# Reading a Three-Helix Minibinder on Bacterial DinB

The target is the damage-inducible protein DinB from bacteria, and the binder is a 71-residue minibinder.

Target sequence: MNTETNFLTIVTESFKGMKKQAESAMEQLSLEELHYTPNGESNSIAVLVKHMSGNLKSRFSSFLTEDGEKPDRRRDEEFIGAFKSKEELLRTWNAGWNILFETLDDMTDDDLARTITIRSEPYSAINAIQRAVIHQSGHVGQIVYIAKMIKGDSWQTLSIARGQSEKFTDSHSAQYKK
Starting binder: NDKIELTIRFAELMQELMESPELSYLWAEAFDEFEDKVDEYADDDEEYNELFKEFVEKLEEALEEYKEENQ

Computed backbone of the complex, before any changes:
């Protein structure tokens, strides 16, 4: 039987994977490190979280019925301010991802050919989702890069290698003993 | 099918490029340039797909050059 790969399944797995990669990187960092800016001009991880979440909320709230650029989005403000705790940062992070995953879960393959708009320009739903894969993964790459730069030799591998998940669990449990 | 395959290629490239801080710089620069081109030039699906294909090809070339320099 020749089974074609399902687009919604593939992109959902990609989004979950990149979300996990970014979370593994941020987990290694303190709140102060999450706000670190290398030269005062580069975006911190905290800023990237604000930007990524704002983008997901704008694009995917009412994805099939409203323009992907919501009129109340204040892009300049995504680069100002700070999170007061890692809990607040992760709450913002997850709010955007939840909207995306709920949207993808509710879609059917027939929805992928529908026309939506972003800033009044027409796109197919499938291409709009493809754009989101690229946008989010690009910023995940930036998050991981910044985290590696901050941690240097203290960096822990982002992916748990298959066959090593038990070792990771044991190492995590040992941390709680101290 | 072609869109799915290109997306998979990009995801695989992402993982490989991020293993080196040096390659992460090249990727970050190319990504920012790609987004600028999309904002300026992409008026429909076809134009977006052409820019994305060029972006993936640029990343593949950068990775290949990196591997050759480190042999």
């Amino acid at each position: 039987m020749n089974t074609e790969t399902n687009f919604l399944t593939i992109v959902t797995e990609s989004f979950k994977g990149m979300k996990k990669q970014a979370e593994s990187a941020m987990e290694q960092l303190s709140l102060e490190e999450l706000h670190y800016t290398p030269n005062g001009e580069s975006n911190s991880i905290a800023v990237l979280v604000k930007h990524m979440s704002g983008n997901l909320k704008s694009r995917f709230s009412s994805f099939l019925t409203e323009d992907g650029e919501k009129p109340d989005r204040r892009r300049d403000e995504e680069f100002i301010g700070a999170f007061k705790s890692k809990e607040e940062l992760l709450r913002t992070w997850n709010a955007g991802w939840n909207i995306l995953f709920e949207t993808l879960d509710d879609m059917t393959d027939d929805d992928l050919a529908r026309t939506i708009t972003i800033r009044s320009e027409p796109y197919s739903a499938i291409n709009a989702i493809q754009r989101a894969v690229i946008h989010q993964s690009g910023h995940v790459g930036q998050i991981v890069y910044i985290a590696k730069m901050i941690k240097g030799d203290s960096w822990q591998t982002l992916s748990i290698a298959r066959g090593q998940s038990e070792k990771f669990t044991d190492s995590h449990s040992a941390q709680y003993k101290k | 099918n072609d869109k799915i395959e290109l997306t998979i290629r990009f995801a695989e490239l992402m993982q490989e490029l991020m293993e080196s801080p040096e390659l992460s710089y090249l990727w970050a620069e190319a990504f920012d340039e790609f987004e600028d081109k999309v904002d300026e030039y992409a008026d429909d699906d076809e134009e977006y797909n052409e820019l994305f294909k060029e972006f993936v090809e640029k990343l593949e070339e950068a990775l290949e050059e990196y591997k050759e320099e480190n042999q």

Which part of DinB matters here? The site is mostly helical. It offers nonpolar side chains such as Phe7, Ile10, Ile134, Val140 and Val144, small residues at Ser137, Gly138 and Gly141, and positive charges at Arg119, Arg131, Lys148 and Lys178. Polar Asn127 and Gln130 lie among them, and Tyr145 and Tyr176 add aromatic surface.

No one has measured binding: the structures and effects described here all come from a prediction model. That model finds no placement of the starting binder that it trusts, so the contacts of its residues cannot be listed. Each variant is compared with the parent, the best design so far, and replaces it only if it is predicted to be better.

## Glu19→Gly/Tyr48→Ser

What if helix 1 loses a charged side chain at 19 while helix 3 trades an aromatic ring for a small hydroxyl at 48? The pair is predicted to be neutral, and the parent stays. In the variant, the backbone of binder Gly19 hydrogen-bonds to target Lys148, and Ser48 hydrogen-bonds to target Asn127. With no trusted parent contacts to compare, the result remains unexplained.

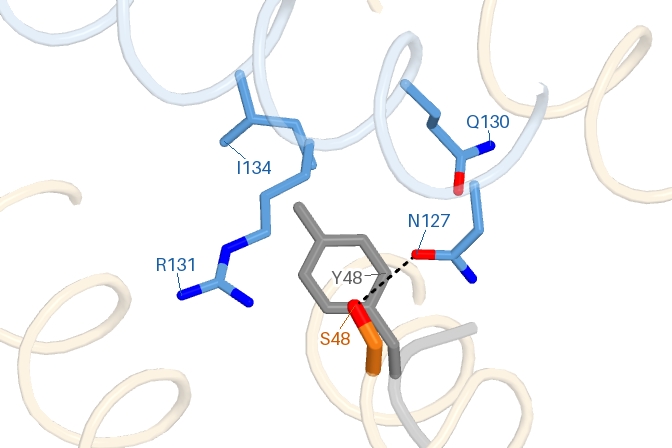
Tyr48→Ser, with the old side chain in gray, the new one in orange and target residues Asn127, Gln130, Arg131 and Ile134 in blue. Each close-up shows one of several predicted models, with close polar atoms joined by dashes; the discussion ignores those that don't recur across predictions.

## Trp27→Phe

Does helix 2 need the larger aromatic at 27, or will a smaller one do? This substitution is predicted to be neutral, so Trp27 remains in the parent. Phe27 rests against target Ser137, Gly138 and Gly141. Both side chains are aromatic and largely nonpolar, which may be why so little changes.

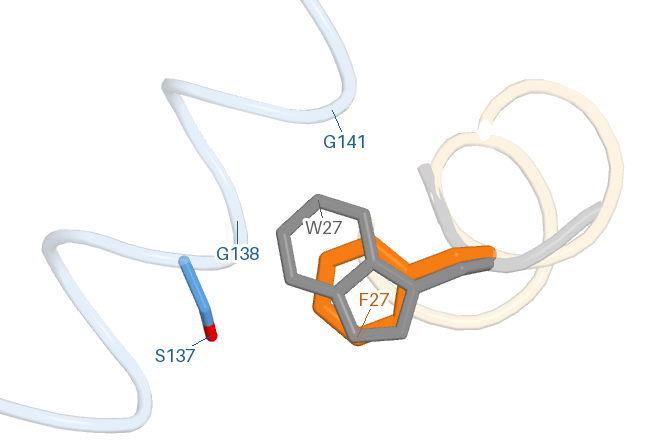
Trp27→Phe, with the old binder laid onto the new pose, near target residues Ser137, Gly138 and Gly141.

## Ala42→Ile/Asp44→Ala

Can the loop between helices 2 and 3 become greasier at 42 and lose a negative charge at 44? Together these changes are predicted to be neutral, and neither is carried forward. The model gives no reliable contacts for either residue, before or after, so there is no interface explanation to offer.

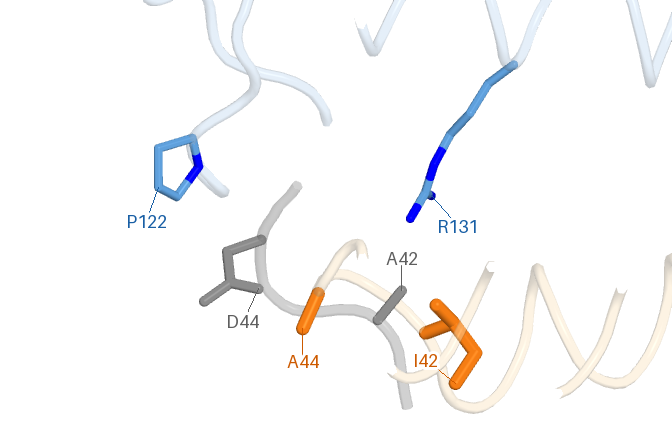
Ala42→Ile and Asp44→Ala, near target residues Pro122 and Arg131.

## Met14→Ile/Phe31→Glu/Phe34→Pro

How does the binder respond to a branched side chain at 14 in helix 1, plus a charge at 31 and a proline at 34 in helix 2? The combination is predicted to be harmful, and the parent is kept. No trusted pose shows why. Proline often disturbs a helix, which may contribute, but the three effects cannot be separated.

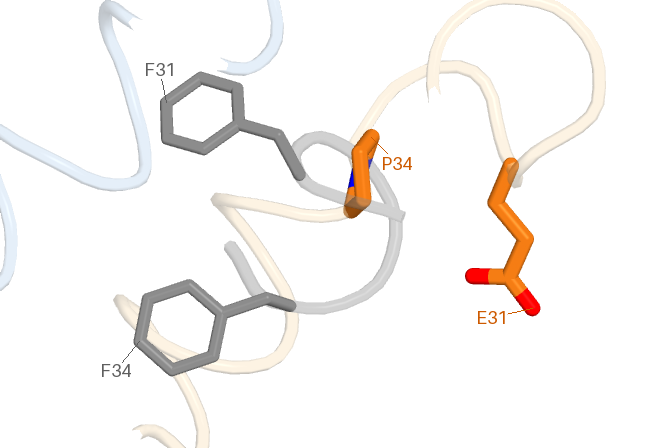
Phe31→Glu and Phe34→Pro, with the old binder laid onto the new pose and no target residue close enough to be drawn.

## Pro21→Thr

What if the proline at the start of helix 2 gives way to a small polar residue? Predicted to be neutral, this variant leaves the parent in place. Thr21 only grazes target Lys148, and the parent's own contact here is unknown, so the comparison says little about what position 21 needs.

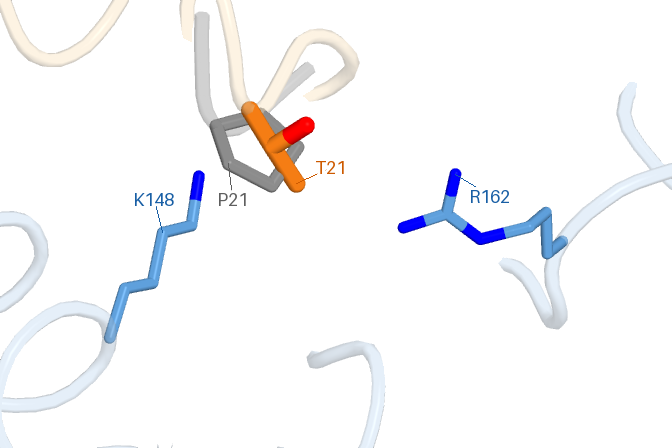
Pro21→Thr, with the old binder laid onto the new pose, near target residues Lys148 and Arg162.

## Ala42→Thr/Tyr48→Lys

Would a hydroxyl in the loop at 42 and a positive charge in helix 3 at 48 suit the binder? The pair is predicted to be harmful, and the parent stands. Neither position has a dependable contact in either design, so the model shows no cause and the blame cannot be divided.

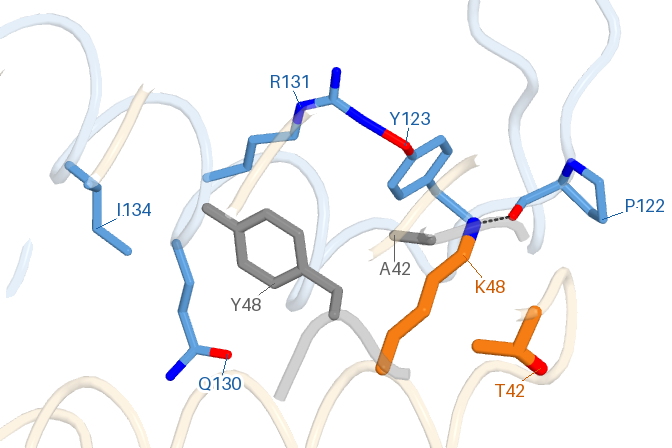
Tyr48→Lys and Ala42→Thr, near target residues Pro122, Tyr123, Gln130, Arg131 and Ile134.

## Asp43→Asn/Phe52→Trp

Can the loop give up a charge at 43 while helix 3 takes a bulkier aromatic at 52? This variant is predicted to be neutral, and the parent does not change. Phe52 and Trp52 are both aromatic, which may soften that half of the swap, though no reliable contacts are available to test the idea.

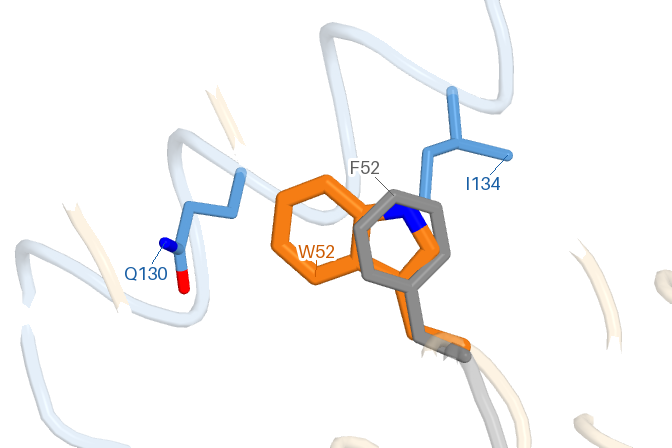
Phe52→Trp, near target residues Gln130 and Ile134.

## Lys3→Gln/Asp32→Ser/Asp39→Glu

What follows from removing a positive charge at 3 in helix 1 and a negative one at 32 in helix 2, while lengthening the acid at 39? Taken together, the three are predicted to be neutral, and the parent remains. Asp39→Glu at least preserves the charge. The contacts of all three residues are unresolved, so opposing effects could be hidden.

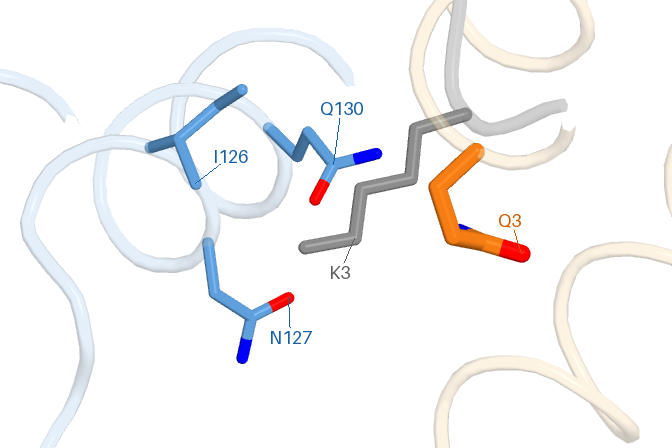
Lys3→Gln, near target residues Ile126, Asn127 and Gln130.

## Gln15→Asn

Does it matter if the amide side chain at 15, in helix 1, becomes shorter? The substitution is predicted to be neutral, and Gln15 stays in the parent. The two residues share the same polar group, a plausible reason for the small effect, but neither has a trusted contact with the target.

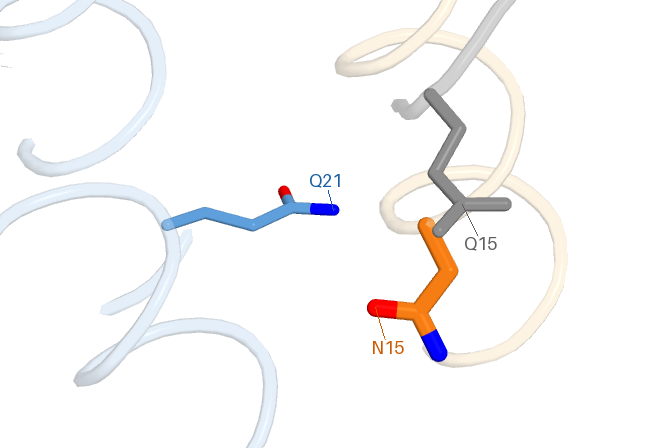
Gln15→Asn, near target residue Gln21.

## Asp43→Trp/Asp45→Leu/Tyr48→Leu

What if two acids, at 43 in the loop and 45 in helix 3, and the tyrosine at 48 all become nonpolar? This variant is predicted to be harmful, and the parent holds. Losing two negative charges near a positively charged site may hurt, but without a reliable pose that remains a guess about the group.

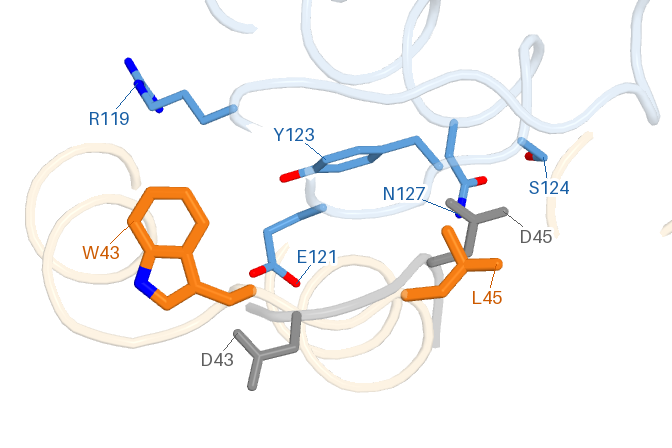
Asp45→Leu and Asp43→Trp, near target residues Arg119, Glu121, Tyr123, Ser124 and Asn127.

## Met14→Phe/Trp27→Phe/Phe31→Ile

How does the binder fare with an aromatic at 14 in helix 1, a smaller aromatic at 27 and a branched aliphatic at 31, both in helix 2? The trio is predicted to be very helpful and becomes the new parent. The model now trusts its placement. Phe14 lies against target Met18, Ser137 and Val140, Phe27 against Ser137, and Ile31 against Ile134, Ser137 and Gly138. These nonpolar side chains probably suit that surface. Trp27→Phe alone was neutral, so it does not account for the gain by itself; how the three share it is unknown.

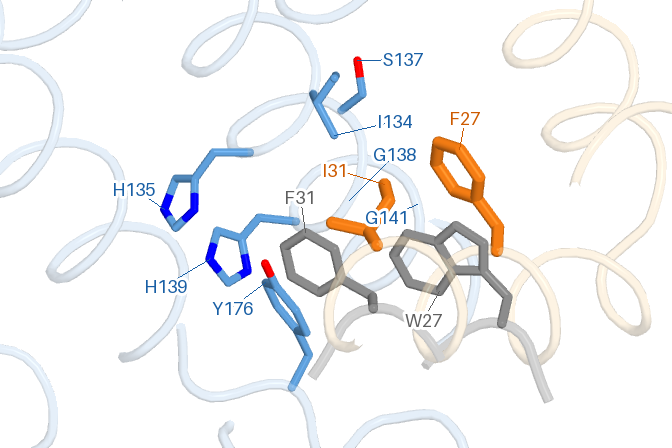
Phe31→Ile and Trp27→Phe, near target residues Ile134, His135, Ser137, Gly138, His139, Gly141 and Tyr176.

## Asn1→Ser/Asp2→Glu

Can small changes at the very beginning of the chain matter? They are predicted to be helpful, and both are carried forward. Yet neither residue, old or new, holds a steady contact with the target. Elsewhere, binder Lys3 loses a contact with Gln130 and Thr7 one with Ile10. The contacts do not explain the improvement.

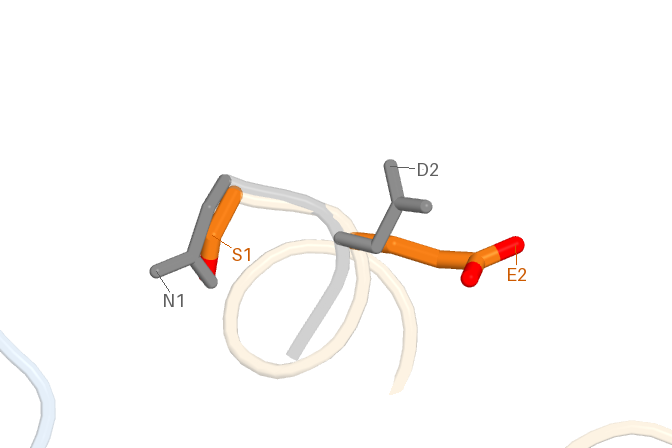
Asn1→Ser and Asp2→Glu, with no target residue close enough to be drawn.

## Phe14→Asn/Phe27→Leu/Tyr48→His

What if all three helices lose an aromatic or swap it for another, at 14, 27 and 48? The combination is predicted to be harmful, so the parent keeps its side chains. Phe14's contacts with Met18, Ser137 and Val140 give way to a hydrogen bond from Asn14 to Ser137. Leu27 hardly reaches Ser137, and His48 keeps contact with Arg131 but loses Asn127. The binder also shifts, and Glu35 loses its salt bridge with Arg131. Reduced nonpolar contact may contribute, but no single substitution can be blamed.

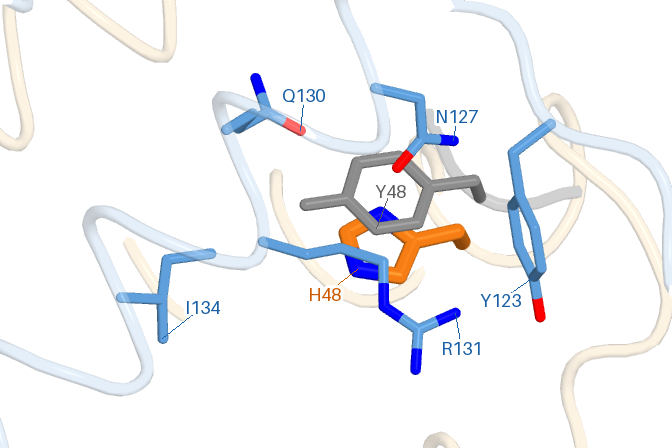
Tyr48→His, near target residues Tyr123, Asn127, Gln130, Arg131 and Ile134.

## Ala28→Val

Is there room for a slightly larger nonpolar side chain at 28, in helix 2? The substitution is predicted to be helpful, and Val28 joins the parent. Ala28 makes only a marginal contact with target Gln142; Val28 lies against Gln142, Ser173 and Tyr176. The extra nonpolar surface is a likely reason, and here one substitution stands alone. Some neighboring contacts are exchanged too, with Pro21 gaining Val144 and Phe27 losing Ser137.

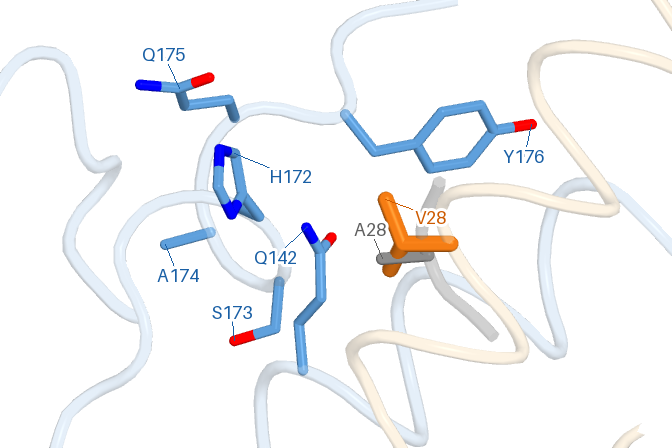
Ala28→Val, near target residues Gln142, His172, Ser173, Ala174, Gln175 and Tyr176.

## Ile31→Asn/Glu35→Leu/Asp39→Leu

What happens when helix 2 becomes polar at 31 and nonpolar at 35 and 39? This variant is predicted to be very harmful, and the parent stays. Glu35 gives up its salt bridge with Arg131 and its hydrogen bonds to His135 and Tyr176; Asp39 gives up salt bridges with Arg119 and Arg131. Asn31 still touches Ile134, but the whole pose shifts. Lost charge pairing is a reasonable suspect, though the three changes arrive together.

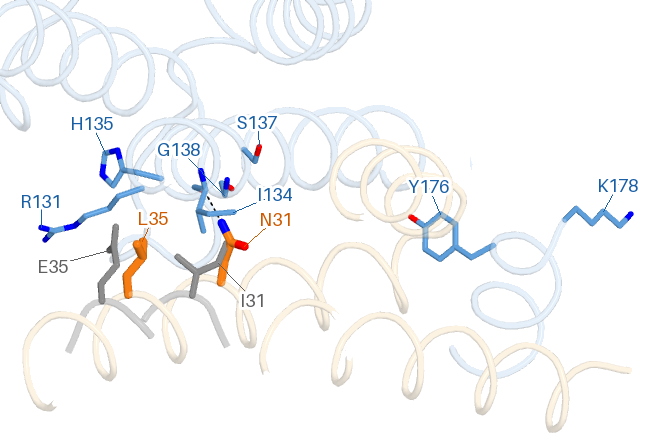
Glu35→Leu and Ile31→Asn, near target residues Arg131, Ile134, His135, Ser137, Gly138, Tyr176 and Lys178.

## Leu17→Phe/Glu35→Gln/Tyr41→Asp

Will a ring at 17 in helix 1, a neutral amide at 35 and an acid at 41, both in helix 2, be tolerated? The set is predicted to be very harmful, and none of it is kept. Phe17 loses Leu17's contact with Gly141, and Gln35 holds none of Glu35's contacts, including the Arg131 salt bridge. Tyr41 has no steady contact to lose. The missing negative charge at 35 may matter, but the pose shifts and the effects remain mixed.

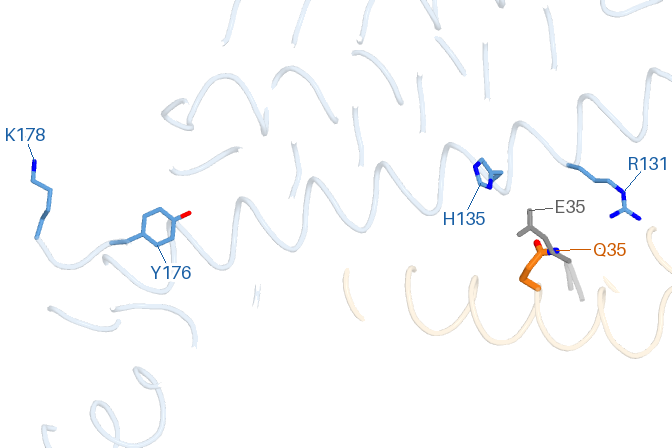
Glu35→Gln, near target residues Arg131, His135, Tyr176 and Lys178.

## Pro21→Gly

What does the start of helix 2 lose if proline becomes glycine? On its own, this substitution is predicted to be very harmful, and Pro21 stays. Pro21 touches target Val144, Tyr145 and Lys148, while Gly21 only brushes Lys148, and the pose shifts. Glycine has no side chain to fill that space, a likely part of the cause. The neutral Pro21→Thr result came from a parent without a trusted pose, so it is a weak comparison.

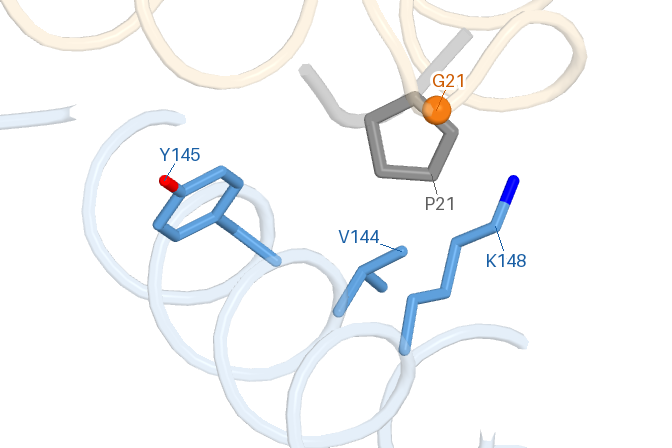
Pro21→Gly, near target residues Val144, Tyr145 and Lys148.

## Lys3→Glu/Thr7→Ile/Asn49→Leu

Can helix 1 reverse its charge at 3 and turn nonpolar at 7, with helix 3 also turning nonpolar at 49? The variant is predicted to be very harmful, and the parent survives. Lys3 loses its hydrogen bond to Asn127, and Thr7 loses one to Gln130. Ile7 does gain Ile10, Val11 and Val133, so new nonpolar contact does not guarantee a better design. The pose shifts, and no one change can be singled out.

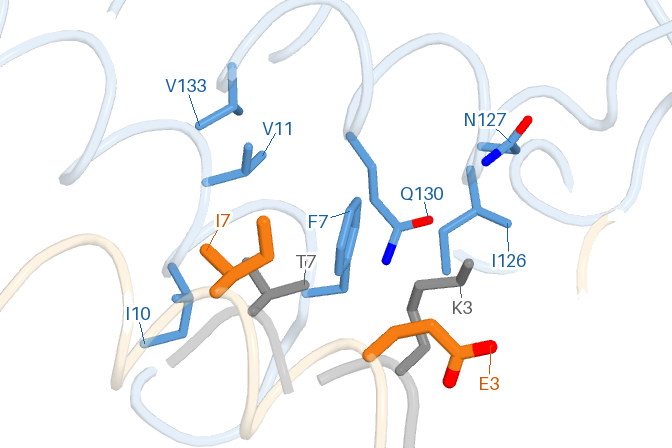
Thr7→Ile and Lys3→Glu, near target residues Phe7, Ile10, Val11, Ile126, Asn127, Gln130 and Val133.

## The design that remains

Which design is best overall? It is the Ala28→Val variant, which also carries Asn1→Ser, Asp2→Glu, Met14→Phe, Trp27→Phe and Phe31→Ile. Together they are predicted to be very helpful relative to the start, with a confident modelled interface.

Final binder: SEKIELTIRFAELFQELMESPELSYLFVEAIDEFEDKVDEYADDDEEYNELFKEFVEKLEEALEEYKEENQ

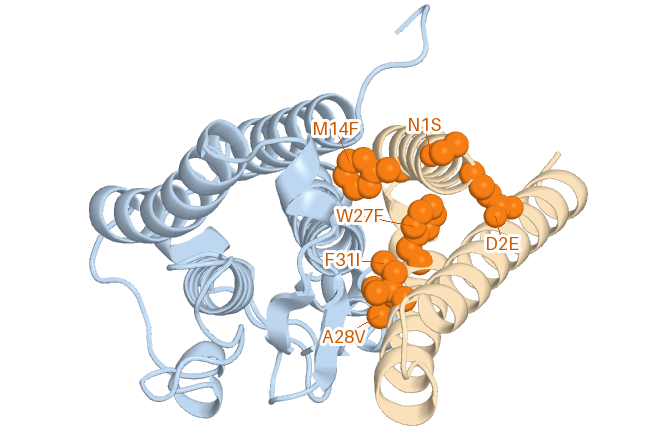
The whole final complex, with the target in pale blue, the binder in pale orange and the side chains that differ from the start as orange spheres.

## What this target wants from a binder

So what do the predictions favor? Along the nonpolar surface, they favor Phe14 facing Met18, Ser137 and Val140, Ile31 facing Ile134 and Tyr176, and Val28 facing Gln142, Ser173 and Tyr176. Val28 has the clearest support, because it was tried alone. Pro21 is worth keeping against Val144, Tyr145 and Lys148; glycine there is the change to avoid.

Near the positive charges, acids look valuable: Glu35 with Arg131, and Asp39 with Arg119 and Arg131. Both variants that removed Glu35 are predicted to be very harmful, though always with other changes. At 48, tyrosine contacts Asn127, Gln130 and Arg131. Lysine, leucine and histidine appeared there only in harmful combinations, serine in a neutral one, so tyrosine is a cautious preference. Lys3 and Thr7 supply polar contacts to Asn127 and Gln130, and changing them together with Asn49 is best avoided.

Position 27 seems to accept either Trp or Phe, at least in the starting design. The benefit at positions 1 and 2 remains unexplained, a reminder that contacts do not account for everything.